User: The target is a DUF7673 family protein from Burkholderiaceae.

Target sequence: MNYTANQHRASRLKKLPPLRERFATDSGAQAAHRLFDICWRHAGGSTSPVAEFLVGLYNKNYAGGDPAWLCKWTDDATFDDIIATMRWIRANSQYEIHHVCSGDGGAVMLELMQRFELWPRREPE

Starting binder: SKEEIRAKVRAILESDEIDEDFVRELEDLYQAIIAYLPNIDPDDAAELKSLFDSLRNADPELREFYAEFLASYVEYLLNQ

Structure prediction before any mutation:
């Protein structure tokens, strides 16, 4: 029942990897990285509009972040970062969103799925 | 060639088991990519190696995620 790799992975990625140096002056990539950082500062849980948004940008098997929640319940700085992130990925579609993180970027997305319980599911409607 | 690398990635994505053949295929894939991209950015090379290490050590239920992360990153590298 318990996933040993999840426990190992979570321990391995307690700190968010830094922004890639190639994006050091890229304000959109910086915005995306700040959204990841918000998720790392969370204690975790089953609900995070920012985490759902980031996972949705990677995996279209999830709905993206709820537009009403993203628009009405985030502060101005977070909302601005969400918009900048969407513009960045639109302009940089060769990347996955977690590629803004240096090093273990694939593990970054897996950590989000684990921390916020955003595993892909095949549920009947 | 790009197509040989893509074929090796596909084989990894279709593998059901992490065994000595799988590990050997991963090493072959890694060497093929490095040979194809001799001027690879060190940051990209480090990320690639980290993904290979993660996939090689993954529990079975996480292997598919790491394999997909690797496949996506290899496509990024091939299209630079």
């Amino acid at each position: 029942m318990n996933y040993t790799a999840n426990q190992h992975r979570a321990s391995r990625l307690k700190k968010l990897p830094p922004l890639r140096e190639r994006f050091a002056t890229d304000s959109g990539a910086q915005a995306a990285h700040r959204l990841f950082d918000i998720c790392w500062r969370h204690a975790g849980g089953s609900t995070s509009p920012v985490a759902e948004f980031l996972v949705g940008l990677y995996n279209k098997n999830y709905a993206g972040g709820d537009p009403a929640w993203l628009c009405k319940w985030t502060d101005d700085a977070t909302f601005d970062d969400i918009i900048a992130t969407m513009r960045w990925i639109r302009a940089n579609s060769q990347y996955e969103i977690h590629h803004v993180c240096s090093g273990d970027g694939g593990a970054v997305m897996l950590e989000l799925m684990q921390r916020f319980e955003l595993w892909p599911r095949r549920e009947p409607e | 060639s790009k197509e040989e690398i893509r074929a090796k990635v596909r084989a990894i994505l279709e593998s059901d088991e992490i065994d000595e053949d799988f590990v050997r295929e991963l090493e072959d894939l890694y060497q093929a990519i490095i040979a194809y991209l001799p001027n690879i950015d060190p940051d990209d090379a480090a990320e690639l190696k980290s993904l290979f290490d993660s996939l090689r050590n993954a529990d079975p239920e996480l292997r598919e995620f790491y394999a997909e992360f690797l496949a996506s990153y290899v496509e990024y590298l091939l299209n630079q």

All the structures and binding effects discussed here are computed, and none is measured. What does the first round's mutation, E to Q at binder position 47, do?

Advisor: It makes the binder less likely to bind, by the model. E47, in the binder's third helix, lies against target G103 and hydrogen-bonds to the backbone of G105. With Q47, no reliable complex is predicted. Glutamine keeps the length but loses the charge, which suggests that this spot favors a carboxylate. The starting design remains the incumbent, the best so far.

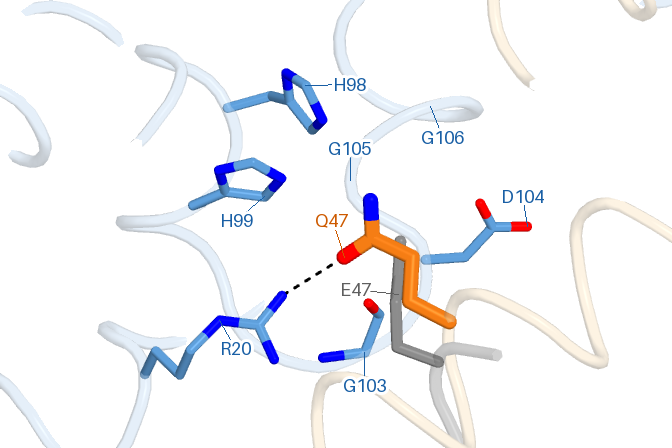
E to Q at position 47 near target G103 and G105, with the old side chain gray, the new one orange and target residues blue. These views use one predicted model apiece and draw its polar contacts as dashes; some don't hold up in repeat predictions, and the text doesn't count them.

User: And Y to R at position 76?

Advisor: The design is about as likely to bind as before, by the model. Y76, in the fourth helix, hydrogen-bonds to target R22 and rests against Y95 and H99. R76 instead forms a salt bridge with E96 and hydrogen-bonds to the backbone of S93 and Y95. Elsewhere, binder D43 gains a salt bridge to R22, while D44 loses its bridges to R20 and R22. Gains and losses appear to cancel, and the incumbent stays.

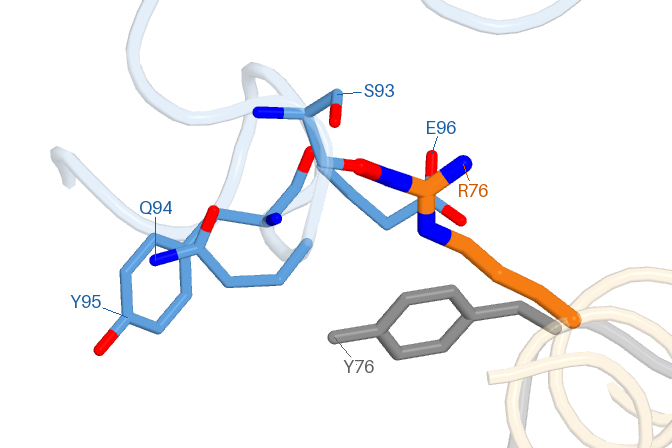
Y to R at position 76 beside target S93, Y95 and E96, with the old binder overlaid on the new pose.

User: Next come D to M at position 59 and Y to V at position 76, together.

Advisor: By the model, this pair is less likely to bind, and it is dropped. Binder D59, in a loop, only grazes target A5, whereas Y76 reaches R22, Y95 and H99. The variant has no dependable placement. Valine is probably too short to replace the tyrosine, but either mutation could be responsible.

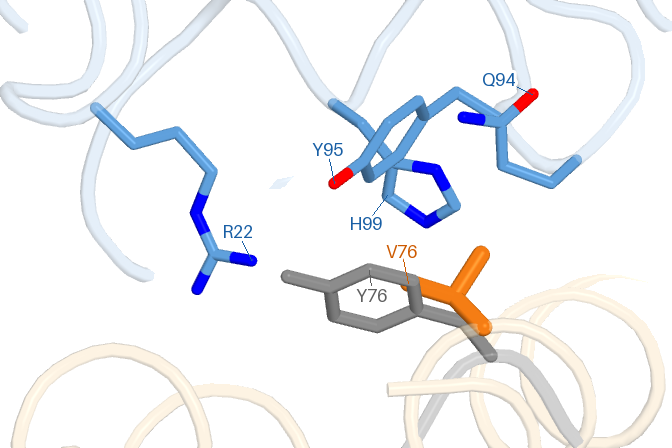
Y to V at position 76, with target R22, Y95 and H99.

User: What about Y to W at position 73?

Advisor: Binding becomes less likely in the model, so Y73 stays. This fourth-helix tyrosine leans on target H99, and with tryptophan the predicted arrangement becomes uncertain. The larger double ring may not fit the same space.

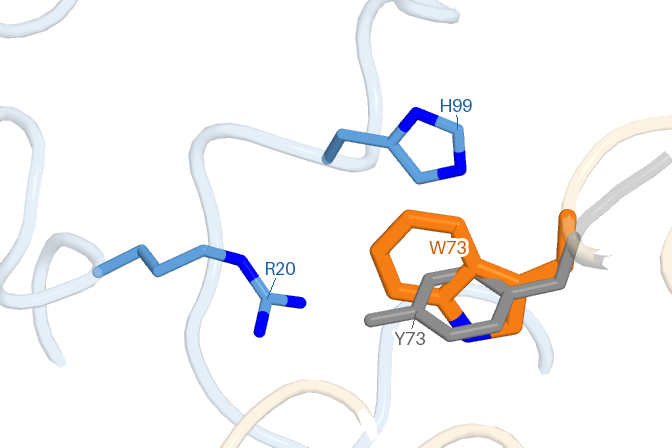
Y to W at position 73, with target R20 and H99.

User: How do E to D at position 47 and F to T at position 69 fare together?

Advisor: They leave the design less likely to bind, by the model, and neither is kept. Binder E47 reaches the backbone of target G105, and F69, in the fourth helix, sits against Y58, G106 and M109. The variant cannot be placed with confidence. Aspartate shortens the acid's reach and threonine removes a hydrophobic ring, so both are plausible causes.

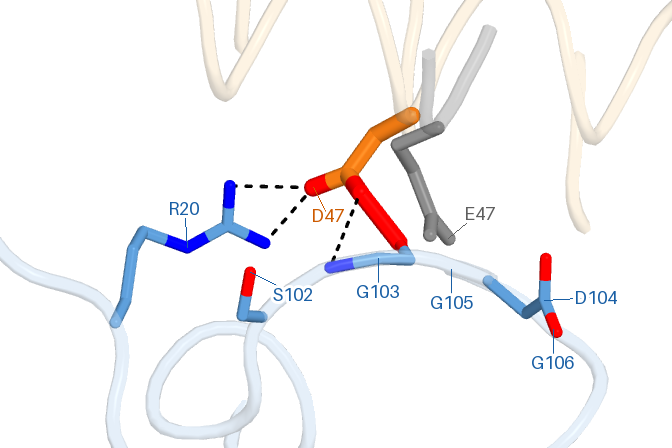
E to D at position 47, beside target G103, D104 and G105.

User: And E to L at position 47?

Advisor: The model rates this variant less likely to bind and finds no convincing complex. Leucine could cover target G103, but its side chain cannot hydrogen-bond to G105. All the replacements tried here fit the idea that both the charge and the length of glutamate matter. E47 stays.

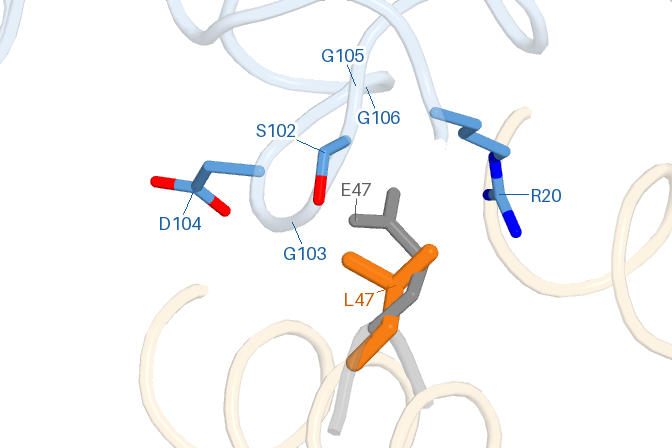
E to L at position 47 near target G103 and G105, overlaid on the earlier design's pose.

User: What happens with Y to H at position 76?

Advisor: The binder is less likely to bind, by the model, so the incumbent holds. No trustworthy pose shows histidine taking over the tyrosine's contacts with target R22, Y95 and H99. Since arginine is tolerated, this position may need a long side chain with a polar tip more than it needs a ring.

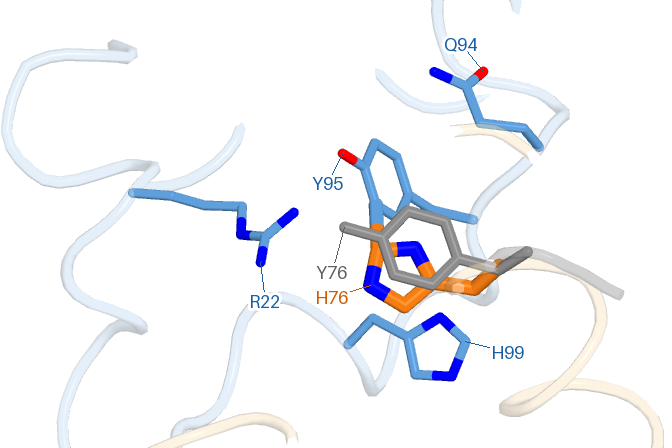
Y to H at position 76, with target R22, Y95 and H99.

User: The next round is L to F at position 51.

Advisor: That lowers the modelled likelihood of binding, and L51 is retained. The leucine, in the third helix, just brushes target G106, and with phenylalanine the binder's placement is unsure. The ring may crowd the target backbone or disturb the binder's own core.

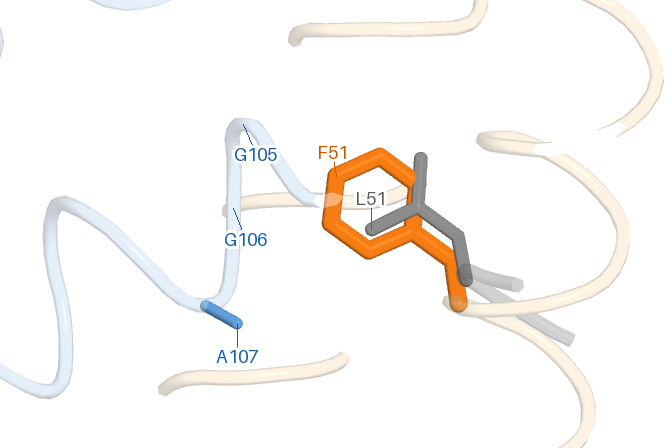
L to F at position 51, beside target G105, G106 and A107.

User: What does E to V at position 61 do?

Advisor: By the model, it is less likely to bind, and the mutation is discarded. Binder E61, in the fourth helix, has no consistent contact with the target, yet V61 leaves the complex poorly defined. The contacts do not explain this, though valine's poor fit in helices might contribute.

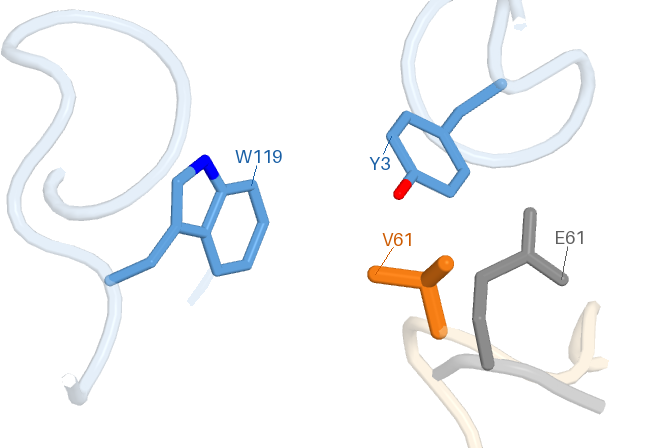
E to V at position 61 with target Y3 and W119, overlaid on the earlier design's pose.

User: And D to V at position 43?

Advisor: This design is less likely to bind in the model, so D43 remains. The aspartate, in the third helix, lightly touches target R20, S102 and G103, and the valine variant has no well-supported pose. Even without a firm contact, a negative charge near R20 may be useful.

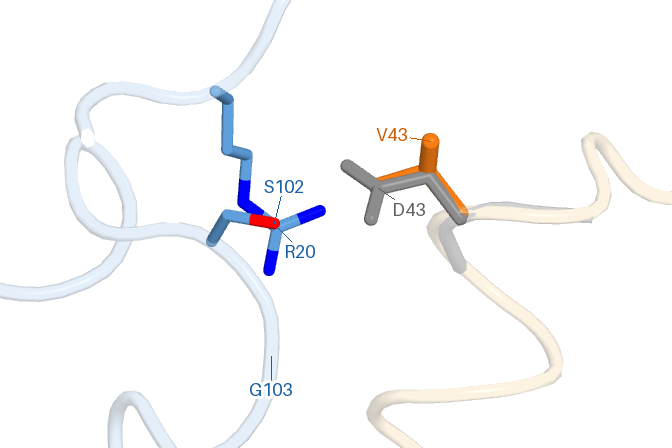
D to V at position 43 near target R20, S102 and G103, overlaid on the earlier design's pose.

User: What about D to R at position 43?

Advisor: Binding is again less likely, by the model, and the incumbent is unchanged. Arginine puts a positive charge where the acid skims target R20, and no reliable complex emerges. Repulsion is possible, but since valine also does worse, losing the acid may be enough.

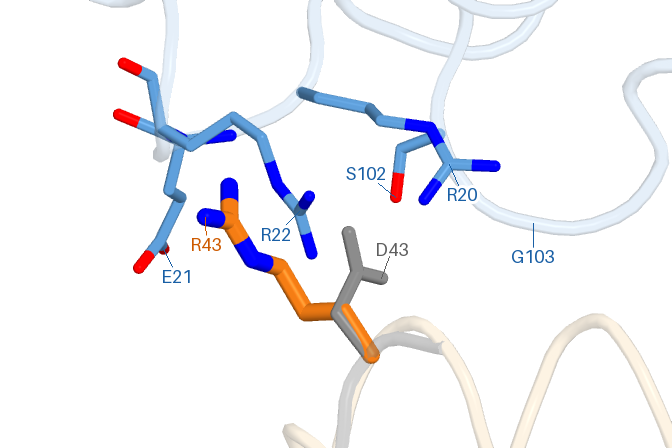
D to R at position 43 near target R20 and R22, overlaid on the earlier design's pose.

User: How does L to E at position 62 turn out?

Advisor: The binder is far more likely to bind, by the model. L62, in the fourth helix, rests against target L110 and W119. E62 keeps both contacts, adds salt bridges to R9 and R12, and hydrogen-bonds to Q114. Glutamate seems to suit this border between greasy and charged surface: its carbon stem covers the hydrophobic residues while its tip meets the arginines. This variant becomes the incumbent.

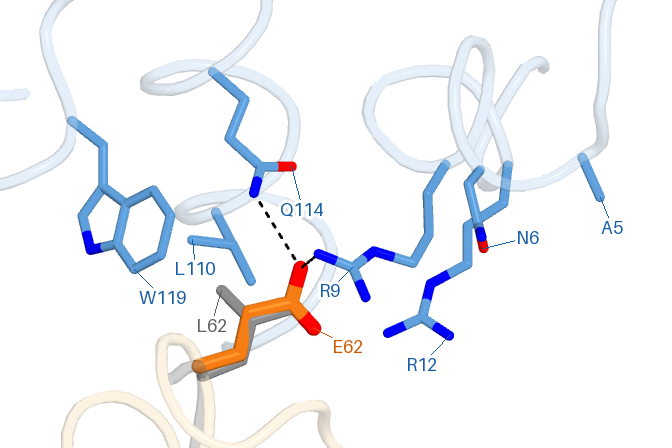
L to E at position 62, among target R9, R12, L110, Q114 and W119.

User: Next are D to A at position 44 and F to W at position 69.

Advisor: Together they make binding far less likely in the model, and both are dropped. In the incumbent, D44 in the third helix forms salt bridges with target R20 and R22, while F69 nestles against Y58, H98, G105 and G106. The variant lacks a credible pose. Alanine removes the charge and tryptophan may overfill the space, but their effects cannot be separated.

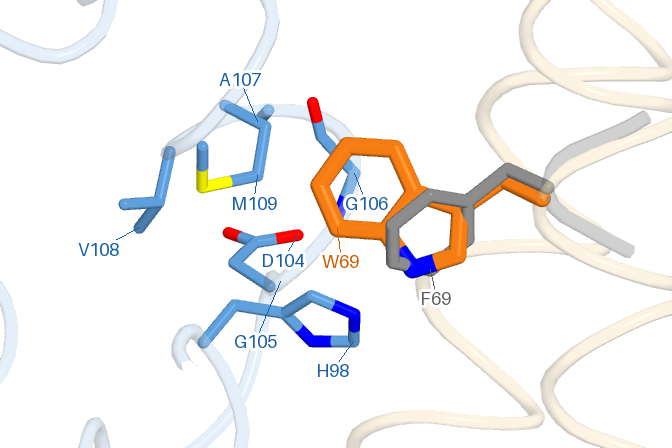
F to W at position 69 near target H98, G105 and G106, overlaid on the earlier design's pose.

User: What does Y to R at position 76 do on this incumbent?

Advisor: Now it makes the design more likely to bind, by the model, and it is carried forward. R76 gives up the tyrosine's contacts with target R22, Y95 and H99 to lie against E96 and form a salt bridge with it. Binder D43 takes over the bridges to R20 and R22 from D44, E64 settles against W119, and E62 loses its hydrogen bond to Q114. The same mutation is neutral with L62, so its benefit appears to depend on E62, perhaps because that residue anchors the other end of the helix.

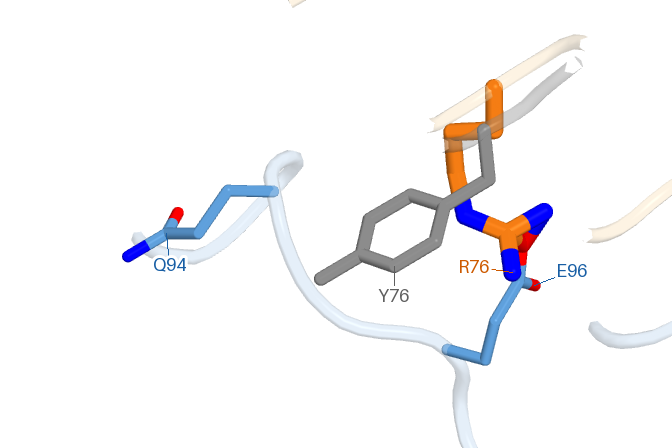
Y to R at position 76 beside target Q94 and E96, with the old binder overlaid on the new pose.

User: And D to T at position 59 with E to L at position 61?

Advisor: The model finds this pair more likely to bind, giving a new incumbent. Binder D59 grazes target N6, and T59 makes no lasting contact. E61 only skirts Q114, W119 and P120, whereas L61 presses against W119. Leucine suits an aromatic surface and favors helices more than the valine tried earlier, on a different incumbent. That may explain the gain, but neither mutation is tested alone.

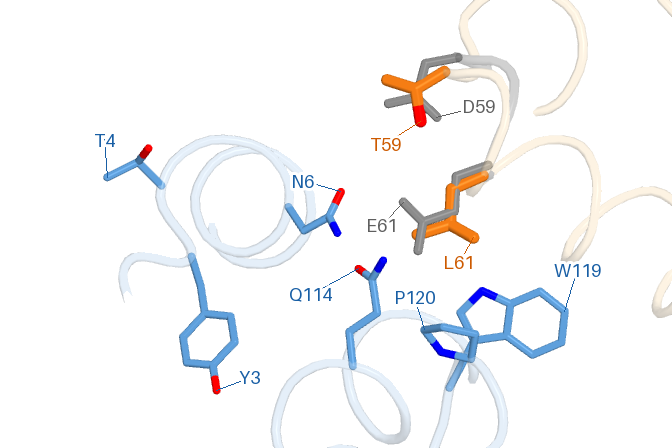
E to L at position 61 and D to T at position 59, with target N6, Q114, W119 and P120.

User: What about D to E at position 41 with F to H at position 69?

Advisor: This variant is far less likely to bind, by the model, and is set aside. In its binder loop, E41 keeps the salt bridge that D41 makes with target R22. H69 still touches Y58, H98 and G106 and adds hydrogen bonds to Y58 and the G106 backbone, but loses the phenylalanine's contacts with G105 and M109. Binder S50 and S54 gain contacts with D104, while E62 parts from R9 and E68 from Y62. The new contacts evidently do not make up for the losses.

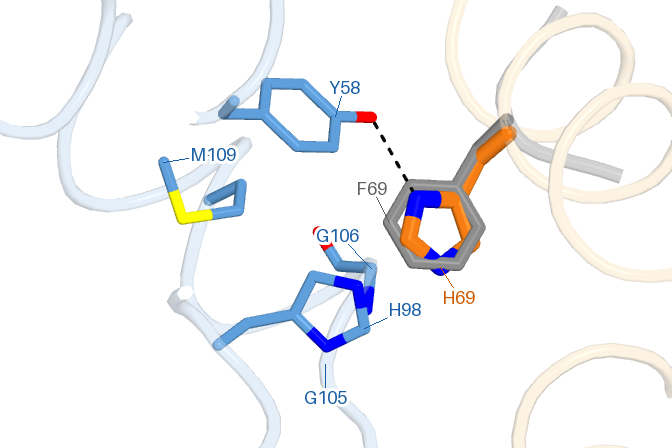
F to H at position 69, among target Y58, H98, G105, G106 and M109.

User: How do E to M at position 62 and E to D at position 64 compare?

Advisor: Modelled binding is much less likely, so the incumbent stands. Binder E62 touches target L110 and forms a salt bridge with R9, and E64, in the same helix, lies against W119. No dependable complex is predicted for the variant. Methionine, like the original leucine, cannot pair with R9, which makes it the likelier cause, though the shorter D64 may also matter.

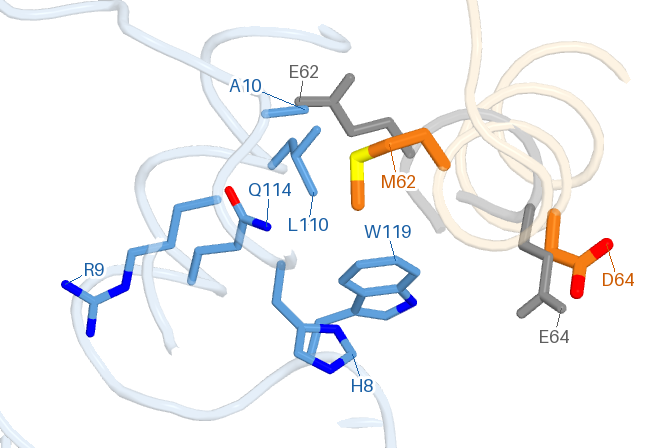
E to M at position 62 and E to D at position 64, with target R9, L110 and W119.

User: And F to H at position 69 alone?

Advisor: It is less likely to bind, by the model, and F69 stays. H69 again hydrogen-bonds to target Y58 and the G106 backbone while losing G105 and M109. Binder S54 and E68 gain hydrogen bonds, but S50 loses its own to D104, and E47 and E62 no longer rest against G103 and R9. This site seems to value hydrophobic coverage over polar bonds. The drop is smaller than with E41 included, suggesting that the longer acid carries its own cost.

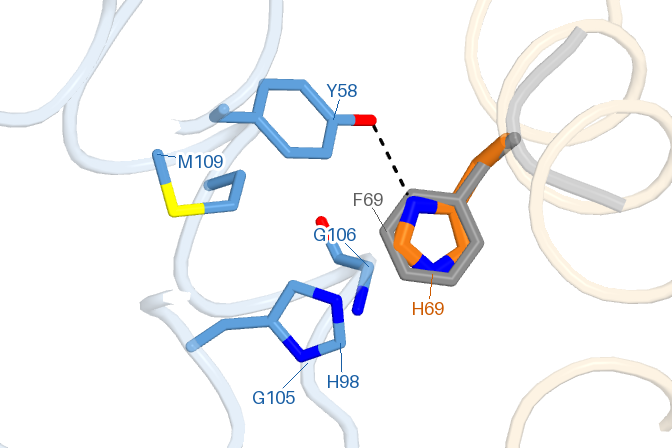
F to H at position 69 alone, with target Y58, H98, G105, G106 and M109.

User: Which design is best overall, and what does this target want from a binder?

Advisor: The best carries T59, L61, E62 and R76. By the model, it is far more likely to bind than the starting design, and its interface is predicted with confidence.

Final binder: SKEEIRAKVRAILESDEIDEDFVRELEDLYQAIIAYLPNIDPDDAAELKSLFDSLRNATPLEREFYAEFLASYVERLLNQ

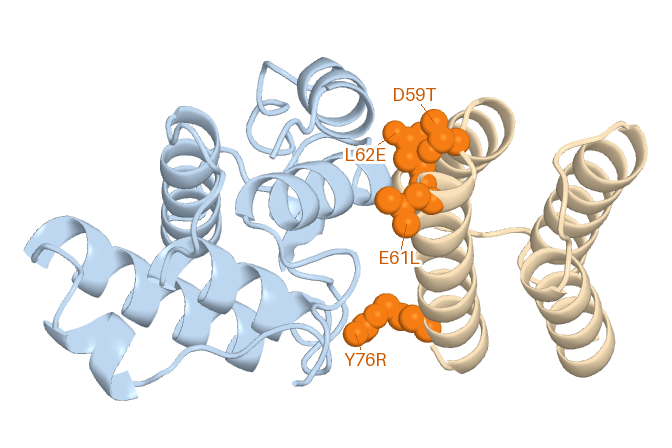
The final complex, with the target pale blue, the binder pale orange and side chains that differ from the start as orange spheres.

The predictions favor an aromatic center on the binder's fourth helix. F65, Y66 and F69 cover the target surface around Y58, G106, M109 and L110, and Y73 meets H98 and H99. L61 and E64 flank target W119, while E68 hydrogen-bonds to Y62.

Around that center, they favor complementary charges. Glutamate at binder position 62, paired with target R9, brings the largest predicted gain, and with it present, arginine at 76 helps, reaching E96. Binder D41 and D43 face the target's R20 and R22 patch. Position 47 calls for glutamate, which bridges to R20 and hydrogen-bonds to the backbone of D104 and G105, while binder S50 also bonds to D104.

The predictions argue against removing the acids at binder positions 43, 47 and 62, adding bulk at 51 or 73, placing valine at 61, shortening the side chain at 76, or trading the phenylalanine at 69 for a polar ring.